# Reading a nanobody interface on a Moraxella SH3 domain

The binder covers a mixed surface on an SH3 domain-containing protein from Moraxella cuniculi: nonpolar side chains and tyrosines, beside acidic residues and a serine-rich loop.

Target sequence: MKIIKPLILGSVLTLSSGIASQVNAGTGGWCTVVNARTPLNIRIAPGAENPIIGTLKNGSPVTQDYITYYDSKGRTWKYISQPSSSIEGYVRAKYLKCKD

Starting binder, a 112-residue nanobody: EVQLVESGGGLVQAGGSLRLSCVASGITISRYLMAWYRQPPGNERDWVATIGRRSTYYADSVKGRFTVSRDNAKNTLYLQMNSLEPEDTATYYCWDPPSDIWGQGTLVTVSS

Here is the predicted structure of the unmutated complex.
Amino acid sequence: MKIIKPLILGSVLTLSSGIASQVNAGTGGWCTVVNARTPLNIRIAPGAENPIIGTLKNGSPVTQDYITYYDSKGRTWKYISQPSSSIEGYVRAKYLKCKD
Amino acid sequence: EVQLVESGGGLVQAGGSLRLSCVASGITISRYLMAWYRQPPGNERDWVATIGRRSTYYADSVKGRFTVSRDNAKNTLYLQMNSLEPEDTATYYCWDPPSDIWGQGTLVTVSS
């Protein structure tokens, strides 16, 4: 069963339109975790139903890929990583303040 | 078009080993997290393992026995399963979260 159509993931559309420049940069701009009163969950995929693989403390620096991902409820997520560690995964976009 | 094709399943005795493969086309597997899930007969899909660029993660039930890996040149994801138990009997799927594409699955049966 193909389920791509109901939720157009920004990653699919963005990757097809500008893959070389965005994908090759890989880790784009810096963001900071903000407003996380408890450690921010990192998940394997967009959506709160997906397994948690780590957490980030408020104030943690991360990098983004400039793509916004959506879960089944229309909430926004970002794929993040830290060059200084093995941390990577999906977090709710509302908890990130990213540099322009 | 994006496709994921699992292979390597079969019948194996408890205590045995199997290596599953997931060949991807239409996507590059090296950029994001990818996952293995399994669906035991009559049950829901359960997360097994996830691999990222520099990280791997495992469900508690398989930790120490299963190893996820990939060969970026072959665009192929692997799951090495050792010390298999009858409870590992399931159809195994690979999943690409960004595209939400699943493979067709490969059946693993572990006999006692």
């Amino acid at each position: 069963m193909k389920i791509i159509k109901p939720l157009i993931l920004g990653s699919v559309l963005t990757l097809s339109s500008g893959i070389a420049s965005q994908v090759n940069a890989g880790t784009g701009g810096w963001c900071t975790v903000v407003n996380a009163r408890t450690p921010l969950n990192i998940r394997i995929a967009p959506g709160a139903e997906n397994p948690i693989i780590g957490t980030l403390k408020n104030g943690s620096p991360v990098t983004q890929d400039y793509i916004t991902y959506y879960d089944s409820k229309g909430r926004t997520w970002k794929y993040i990583s830290q060059p200084s560690s093995s941390i990577e995964g999906y977090v709710r976009a509302k908890y990130l303040k990213c540099k322009d | 078009e994006v496709q994921l094709v699992e292979s390597g399943g079969g019948l194996v005795q408890a205590g045995g080993s199997l290596r599953l493969s997931c060949v991807a086309s239409g996507i590059t597997i090296s950029r994001y997290l990818m996952a293995w899930y399994r669906q035991p007969p009559g049950n829901e899909r359960d997360w097994v393992a996830t691999i990222g660029r520099r990280s791997t993660y495992y469900a508690d039930s398989v930790k120490g026995r299963f190893t996820v890996s990939r060969d970026n040149a072959k665009n192929t994801l692997y799951l090495q399963m050792n010390s298999l138990e009858p409870e590992d009997t399931a159809t195994y799927y690979c999943w690409d979260p960004p595209s939400d594409i699943w493979g067709q699955g490969t059946l693993v049966t572990v006999s006692s």

Every structure and binding outcome here is computed, not measured. Numbering runs sequentially along each chain rather than by an antibody scheme.

Initially, the binder's CDR1 loop sets L33 against target I44, Y79, E88 and Y90, while its Y32 hydrogen-bonds to target D65 and Y69. CDR2 meets target E88 and the preceding loop, and CDR3 rests on target A45 and I3. Each step makes replacements in the current lead, the best design so far, and is compared with it.

## Step 1: R31→E + Y57→S

Should I expect R31→E + Y57→S to boost binding?

Prediction: No, expect a decline.

In CDR1, R31 lies against target L15, whereas glutamate only grazes target Y79. In CDR2, serine keeps Y57's contact with target I53 but offers less nonpolar surface. The binder also shifts, and either replacement could be responsible.

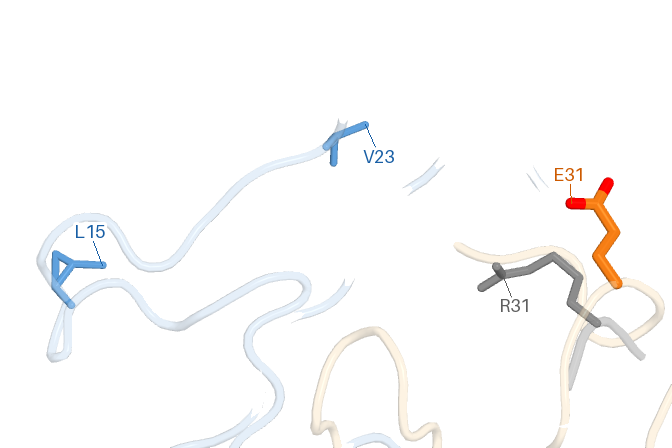
R31→E near target L15 and V23, with the old side chain gray, the new one orange and target residues blue. Each close-up shows one of several predicted models, with close polar atoms joined by dashes; the text goes by what most predictions agree on, which may be fewer bonds.

## Step 2: Y57→R + P97→R

Good or bad for binding: Y57→R + P97→R?

Prediction: Very bad.

Y57 ordinarily rests on target I53, and CDR3's P97 on target A45. Long, charged arginines may suit these nonpolar spots poorly, but the variant has no reliable pose with which to check that.

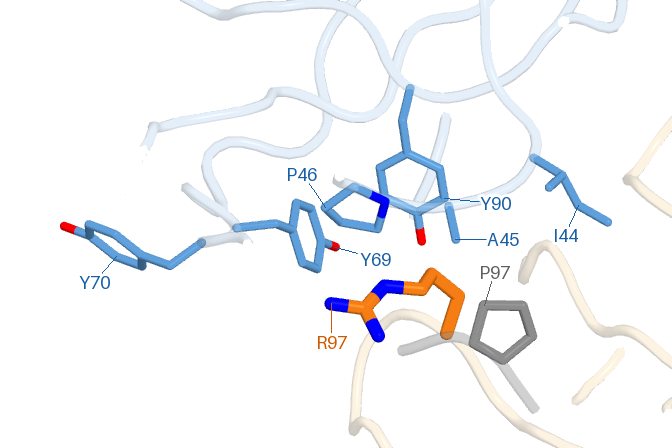
P97→R near target I44, A45, P46 and Y90.

## Step 3: R54→S + D100→E

Is the R54→S + D100→E variant predicted to bind the target more strongly?

Prediction: No, it appears to bind more weakly.

CDR2's R54 hydrogen-bonds to the backbone of target Q82, P83 and S85. Serine loses those bonds, though it still meets target S86 and E88. In CDR3, glutamate trades D100's contact with target I3 for a brush with target K2. Either loss could matter.

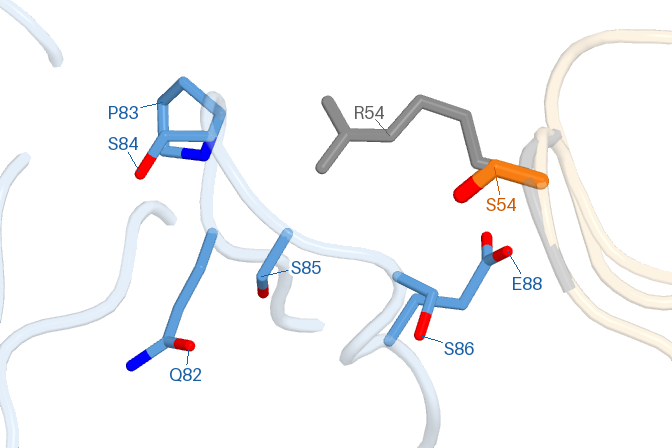
R54→S beside target Q82 through S86 and E88.

## Step 4: D100→F

What does D100→F do to the interaction with the target?

Prediction: It loosens the interaction.

Phenylalanine leaves target I3, where the aspartate sits, and settles against target Y70 and D71. A large hydrophobic ring may be a poor fit here, even though it finds new neighbours.

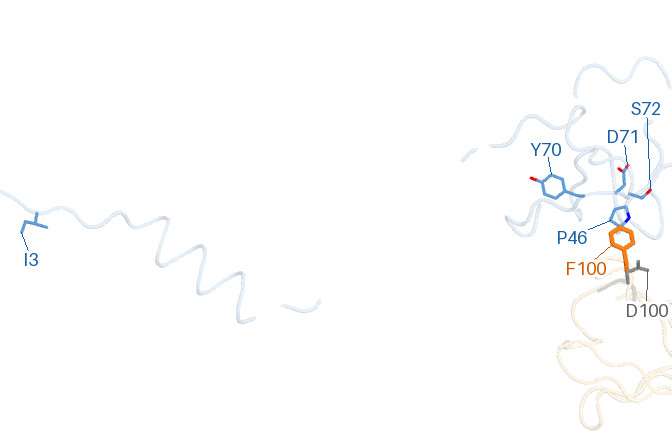
D100→F near target I3, Y70 and D71.

## Step 5: Y32→V

Should I expect Y32→V to boost binding?

Prediction: No, a decline is likely.

Y32 hydrogen-bonds to target D65 and Y69 and leans on target Y79. Valine, short and lacking a hydroxyl, makes no lasting contact. This lone replacement suggests that the tyrosine's reach and polar tip are useful.

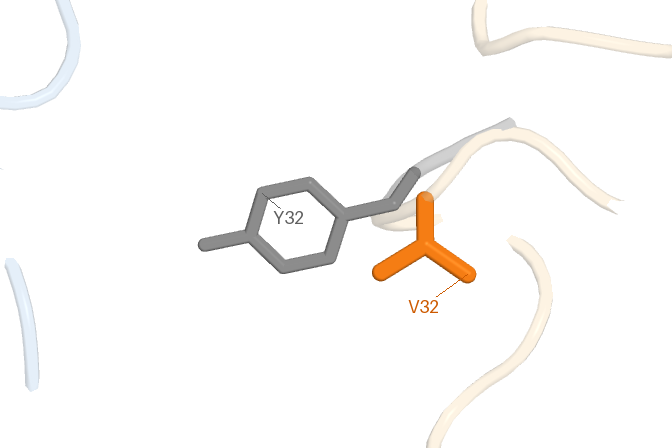
Y32→V, with the old binder laid onto the new pose and no target residue near enough to draw.

## Step 6: G52→Y + Y57→G

Good or bad for binding: G52→Y + Y57→G?

Prediction: Bad, by a wide margin.

CDR2's G52 just brushes target E88, and a tyrosine there might crowd the site. Glycine at 57 removes the ring that covers target I53. Both explanations are tentative, because no dependable pose emerges.

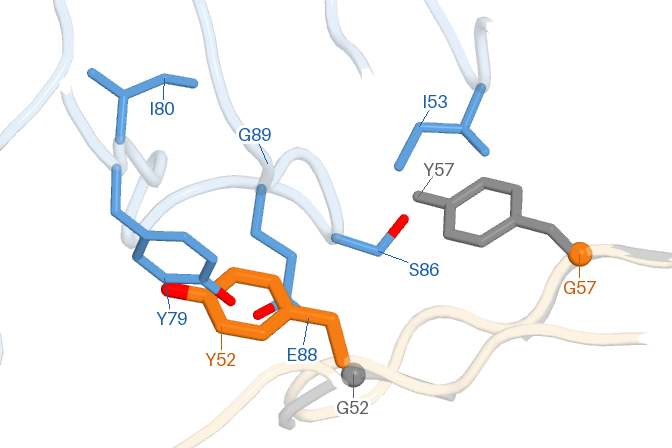
G52→Y + Y57→G laid onto the earlier design's pose, near target I53, Y79 and E88.

## Step 7: R31→K + R54→L

Is the R31→K + R54→L variant predicted to bind the target more strongly?

Prediction: No, it appears comparable, and the lead stays.

Lysine gives up R31's contact with target L15 and skims target Y79. Leucine loses R54's bonds to the target's Q82–S85 loop but nestles against target P83, S86 and E88. As the pose moves, target E88 loses its salt bridge with binder R53 and its hydrogen bond with binder S55. The new packing may offset these polar losses.

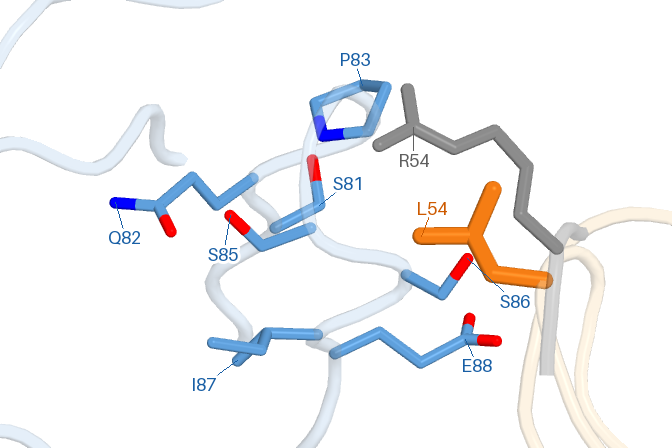
R54→L beside target P83, S86 and E88.

## Step 8: S55→M

What does S55→M do to the interaction with the target?

Prediction: Nothing notable; the interaction holds, and the lead is unchanged.

Methionine exchanges this CDR2 serine's hydrogen bond to target E88 for packing against target S86. Binder R53 gains packing on target E88, while binder R54 loses its backbone bond there. The serine hydroxyl seems dispensable.

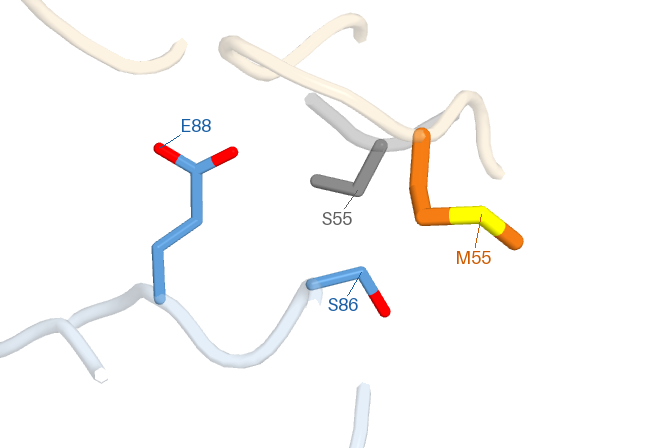
S55→M next to target S86 and E88.

## Step 9: L33→H + I101→V

Should I expect L33→H + I101→V to boost binding?

Prediction: No, expect a steep decline.

In a shifted pose, histidine hydrogen-bonds to the backbone of target I44 and E88, but of leucine's packing partners it keeps only target Y79. CDR3 position 101 has no stable contact before or after. Lost hydrophobic packing at 33 is the likelier cause, although it is not isolated.

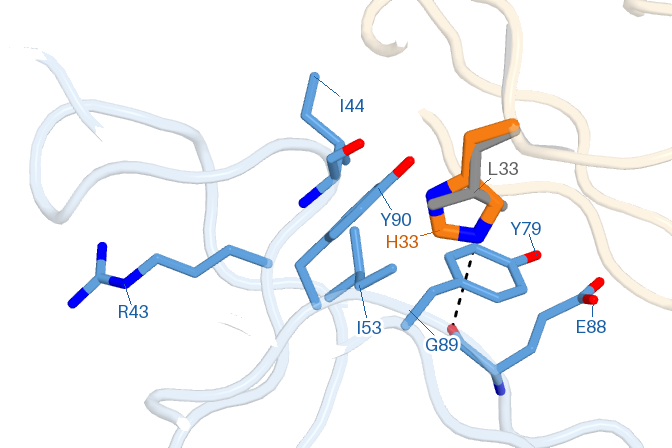
L33→H among target I44, Y79, E88 and Y90, with the old binder laid onto the new pose.

## Step 10: L33→F + D100→V

Good or bad for binding: L33→F + D100→V?

Prediction: Bad.

Phenylalanine keeps leucine's partners and adds target I53 and G89, but the binder moves. Valine loses D100's contact with target I3. Either the ring's bulk or the change at 100 could be costly; extra contacts do not guarantee a gain.

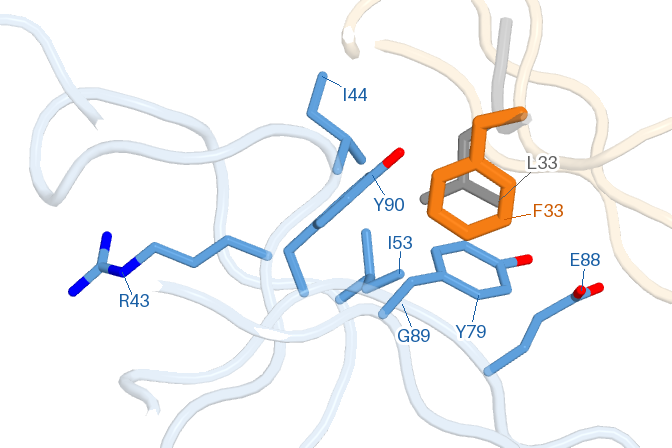
L33→F among target I44, I53, Y79, G89 and Y90.

## Step 11: S55→A + D100→N

Is the S55→A + D100→N variant predicted to bind the target more strongly?

Prediction: Yes, it appears to, and it becomes the current lead.

Alanine drops the hydrogen bond to target E88 and grazes target S86. Asparagine leaves target I3 and brushes target M1. The pose shifts, with the same changes at binder R53 and R54 as in step 8, so these alone hardly explain the gain. Removing the charge at 100 while staying small and polar may help, but neither replacement is tested alone.

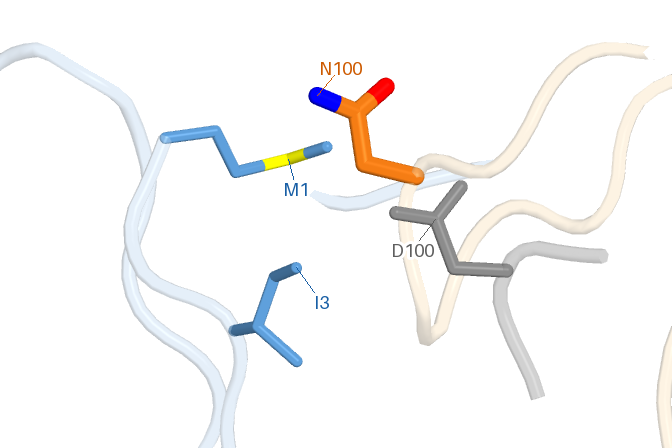
D100→N near target M1 and I3.

## Step 12: R31→Q + L33→R

What does R31→Q + L33→R do to the interaction with the target?

Prediction: It loosens the interaction greatly.

Glutamine loses the light touch that R31 now has on target Y79. Arginine at 33 forms a salt bridge with target D65 and a hydrogen bond with target Y69, but abandons leucine's packing on target I44, E88 and Y90. The binder repositions, breaking its R53 salt bridge with target E88. The new polar bonds apparently cannot repay these losses.

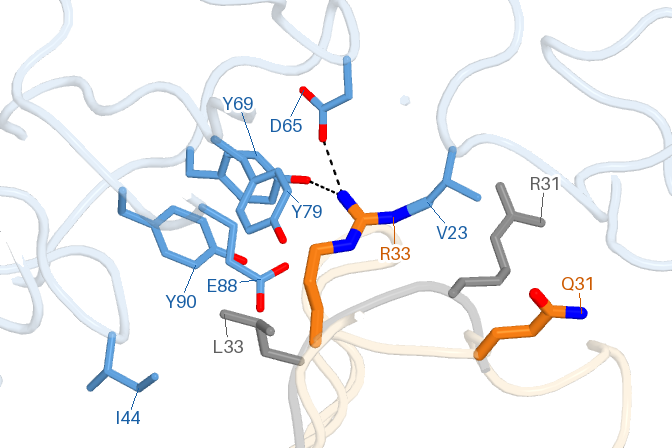
R31→Q + L33→R near target I44, D65, Y69 and Y79.

## Step 13: I27→L

Should I expect I27→L to boost binding?

Prediction: No, expect little change, so the lead stays.

Neither side chain keeps hold of the target at this CDR1 position, which fits a neutral swap between similar residues.

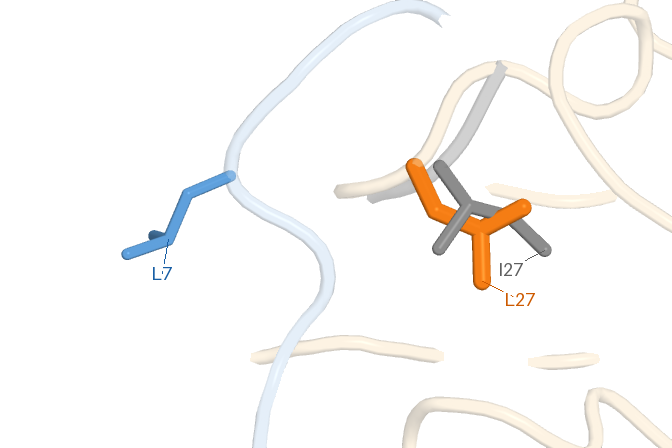
I27→L near target L7.

## Step 14: I27→R + N100→I

Good or bad for binding: I27→R + N100→I?

Prediction: Bad.

Arginine just reaches target Y90 from a position that had no regular contact, and isoleucine loses N100's brush with target M1. The pose shifts, and binder W47 replaces binder Y37 against target I44. The contacts give no clear cause, though a hydrophobic residue at 100 again accompanies a decline.

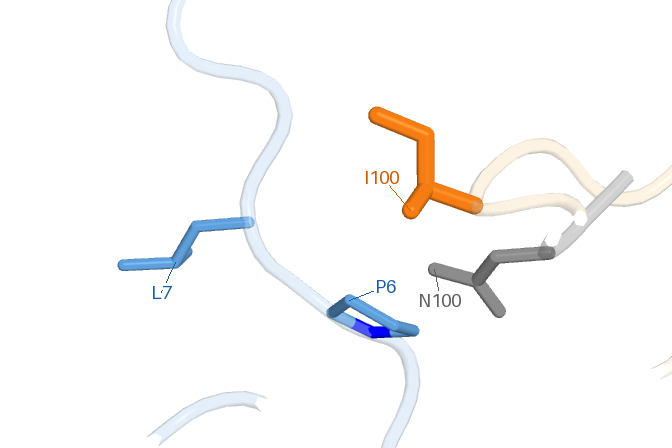
N100→I near target P6 and L7, with the old binder laid onto the new pose.

## Step 15: P98→A

Is the P98→A variant predicted to bind the target more strongly?

Prediction: Yes, it appears to, and it takes over as the current lead.

CDR3's P98 only skims target I3, Y69 and Y90. Alanine makes a backbone hydrogen bond to target Y90. Binder L33 also gains a backbone bond to target Y79, and binder P97 reaches target I44. Removing proline frees a backbone NH and relaxes the loop, which plausibly allows the closer fit.

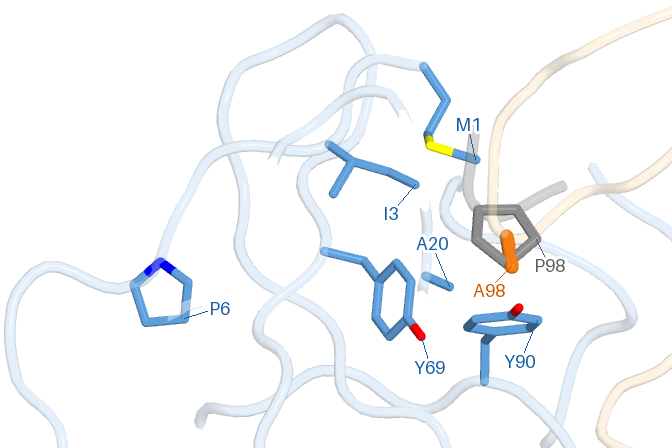
P98→A near target I3, Y69 and Y90.

## Step 16: R54→S + Y57→Q

What does R54→S + Y57→Q do to the interaction with the target?

Prediction: It loosens the interaction sharply.

Serine again forfeits R54's bonds to the target's Q82–S85 loop, without leucine's broader packing. Glutamine still touches target I53 and hydrogen-bonds to its backbone, but lacks tyrosine's flat ring. The pose moves, and binder L33 loses its bond to target Y79. Both replacements may contribute.

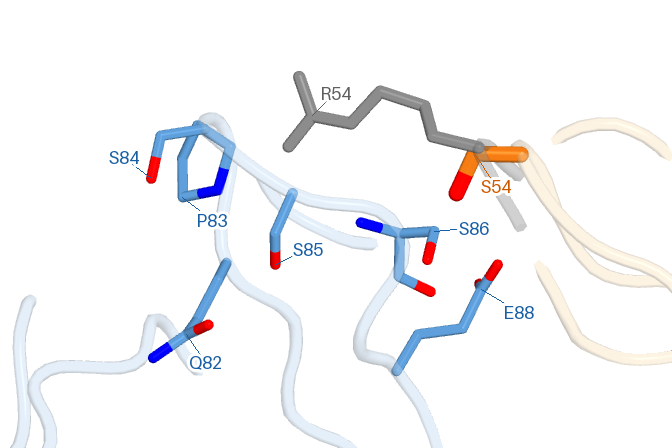
R54→S alongside target Q82, P83, S85, S86 and E88.

## Step 17: T28→D + M34→K

Should I expect T28→D + M34→K to boost binding?

Prediction: Yes, a boost is likely, and this becomes the current lead.

Neither CDR1 position holds a persistent target contact before or after. The pose shifts, and binder L33 loses its backbone bond to target Y79. The contacts do not explain the gain; an indirect effect on loop shape is possible.

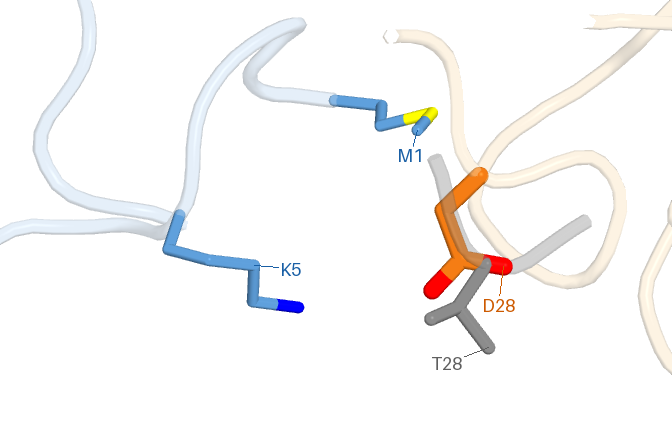
T28→D near target M1 and K5.

## The resulting design

The best design overall comes from step 17 and carries T28→D + M34→K + S55→A + P98→A + D100→N. It is predicted to bind far better than the start, with a confidently modelled interface.

Final sequence: EVQLVESGGGLVQAGGSLRLSCVASGIDISRYLKAWYRQPPGNERDWVATIGRRATYYADSVKGRFTVSRDNAKNTLYLQMNSLEPEDTATYYCWDPASNIWGQGTLVTVSS

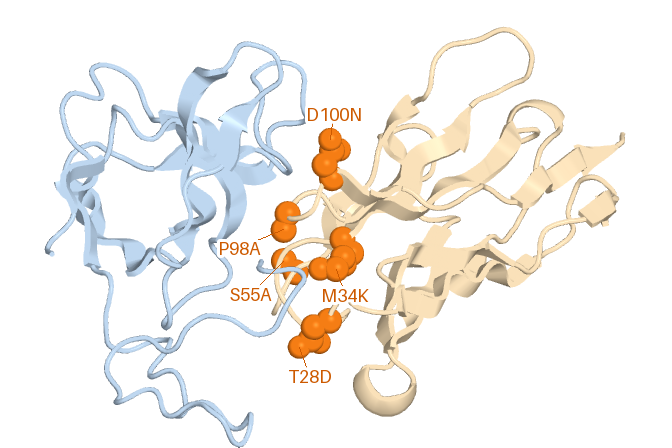
The whole final complex, with the target pale blue, the binder pale orange and side chains that differ from the start as orange spheres.

## What this target wants from a binder

The predictions favor nonpolar cover for the target's I44, A45, I53 and Y90, supplied by binder L33, Y57 and P97 and supported by binder Y37, T50 and W95. Every variant replacing L33 or Y57 fares worse, though each also carries another replacement.

Around that patch, they favor tyrosine at binder 32 to reach target D65 and Y79. Arginine at binder 53, never varied, pairs with target E88 in the final model. Binder 54 appears to need enough side chain to engage the serine-rich loop, through arginine's hydrogen bonds or perhaps leucine's packing.

Alanine at binder 98 is the one improvement isolated by a single replacement. Alanine at 55 with asparagine at 100, and aspartate at 28 with lysine at 34, are favored as pairs. The predictions argue against shrinking binder 32 to valine or 54 to serine, putting hydrophobic side chains at 100, and trading the central packing for new polar bonds.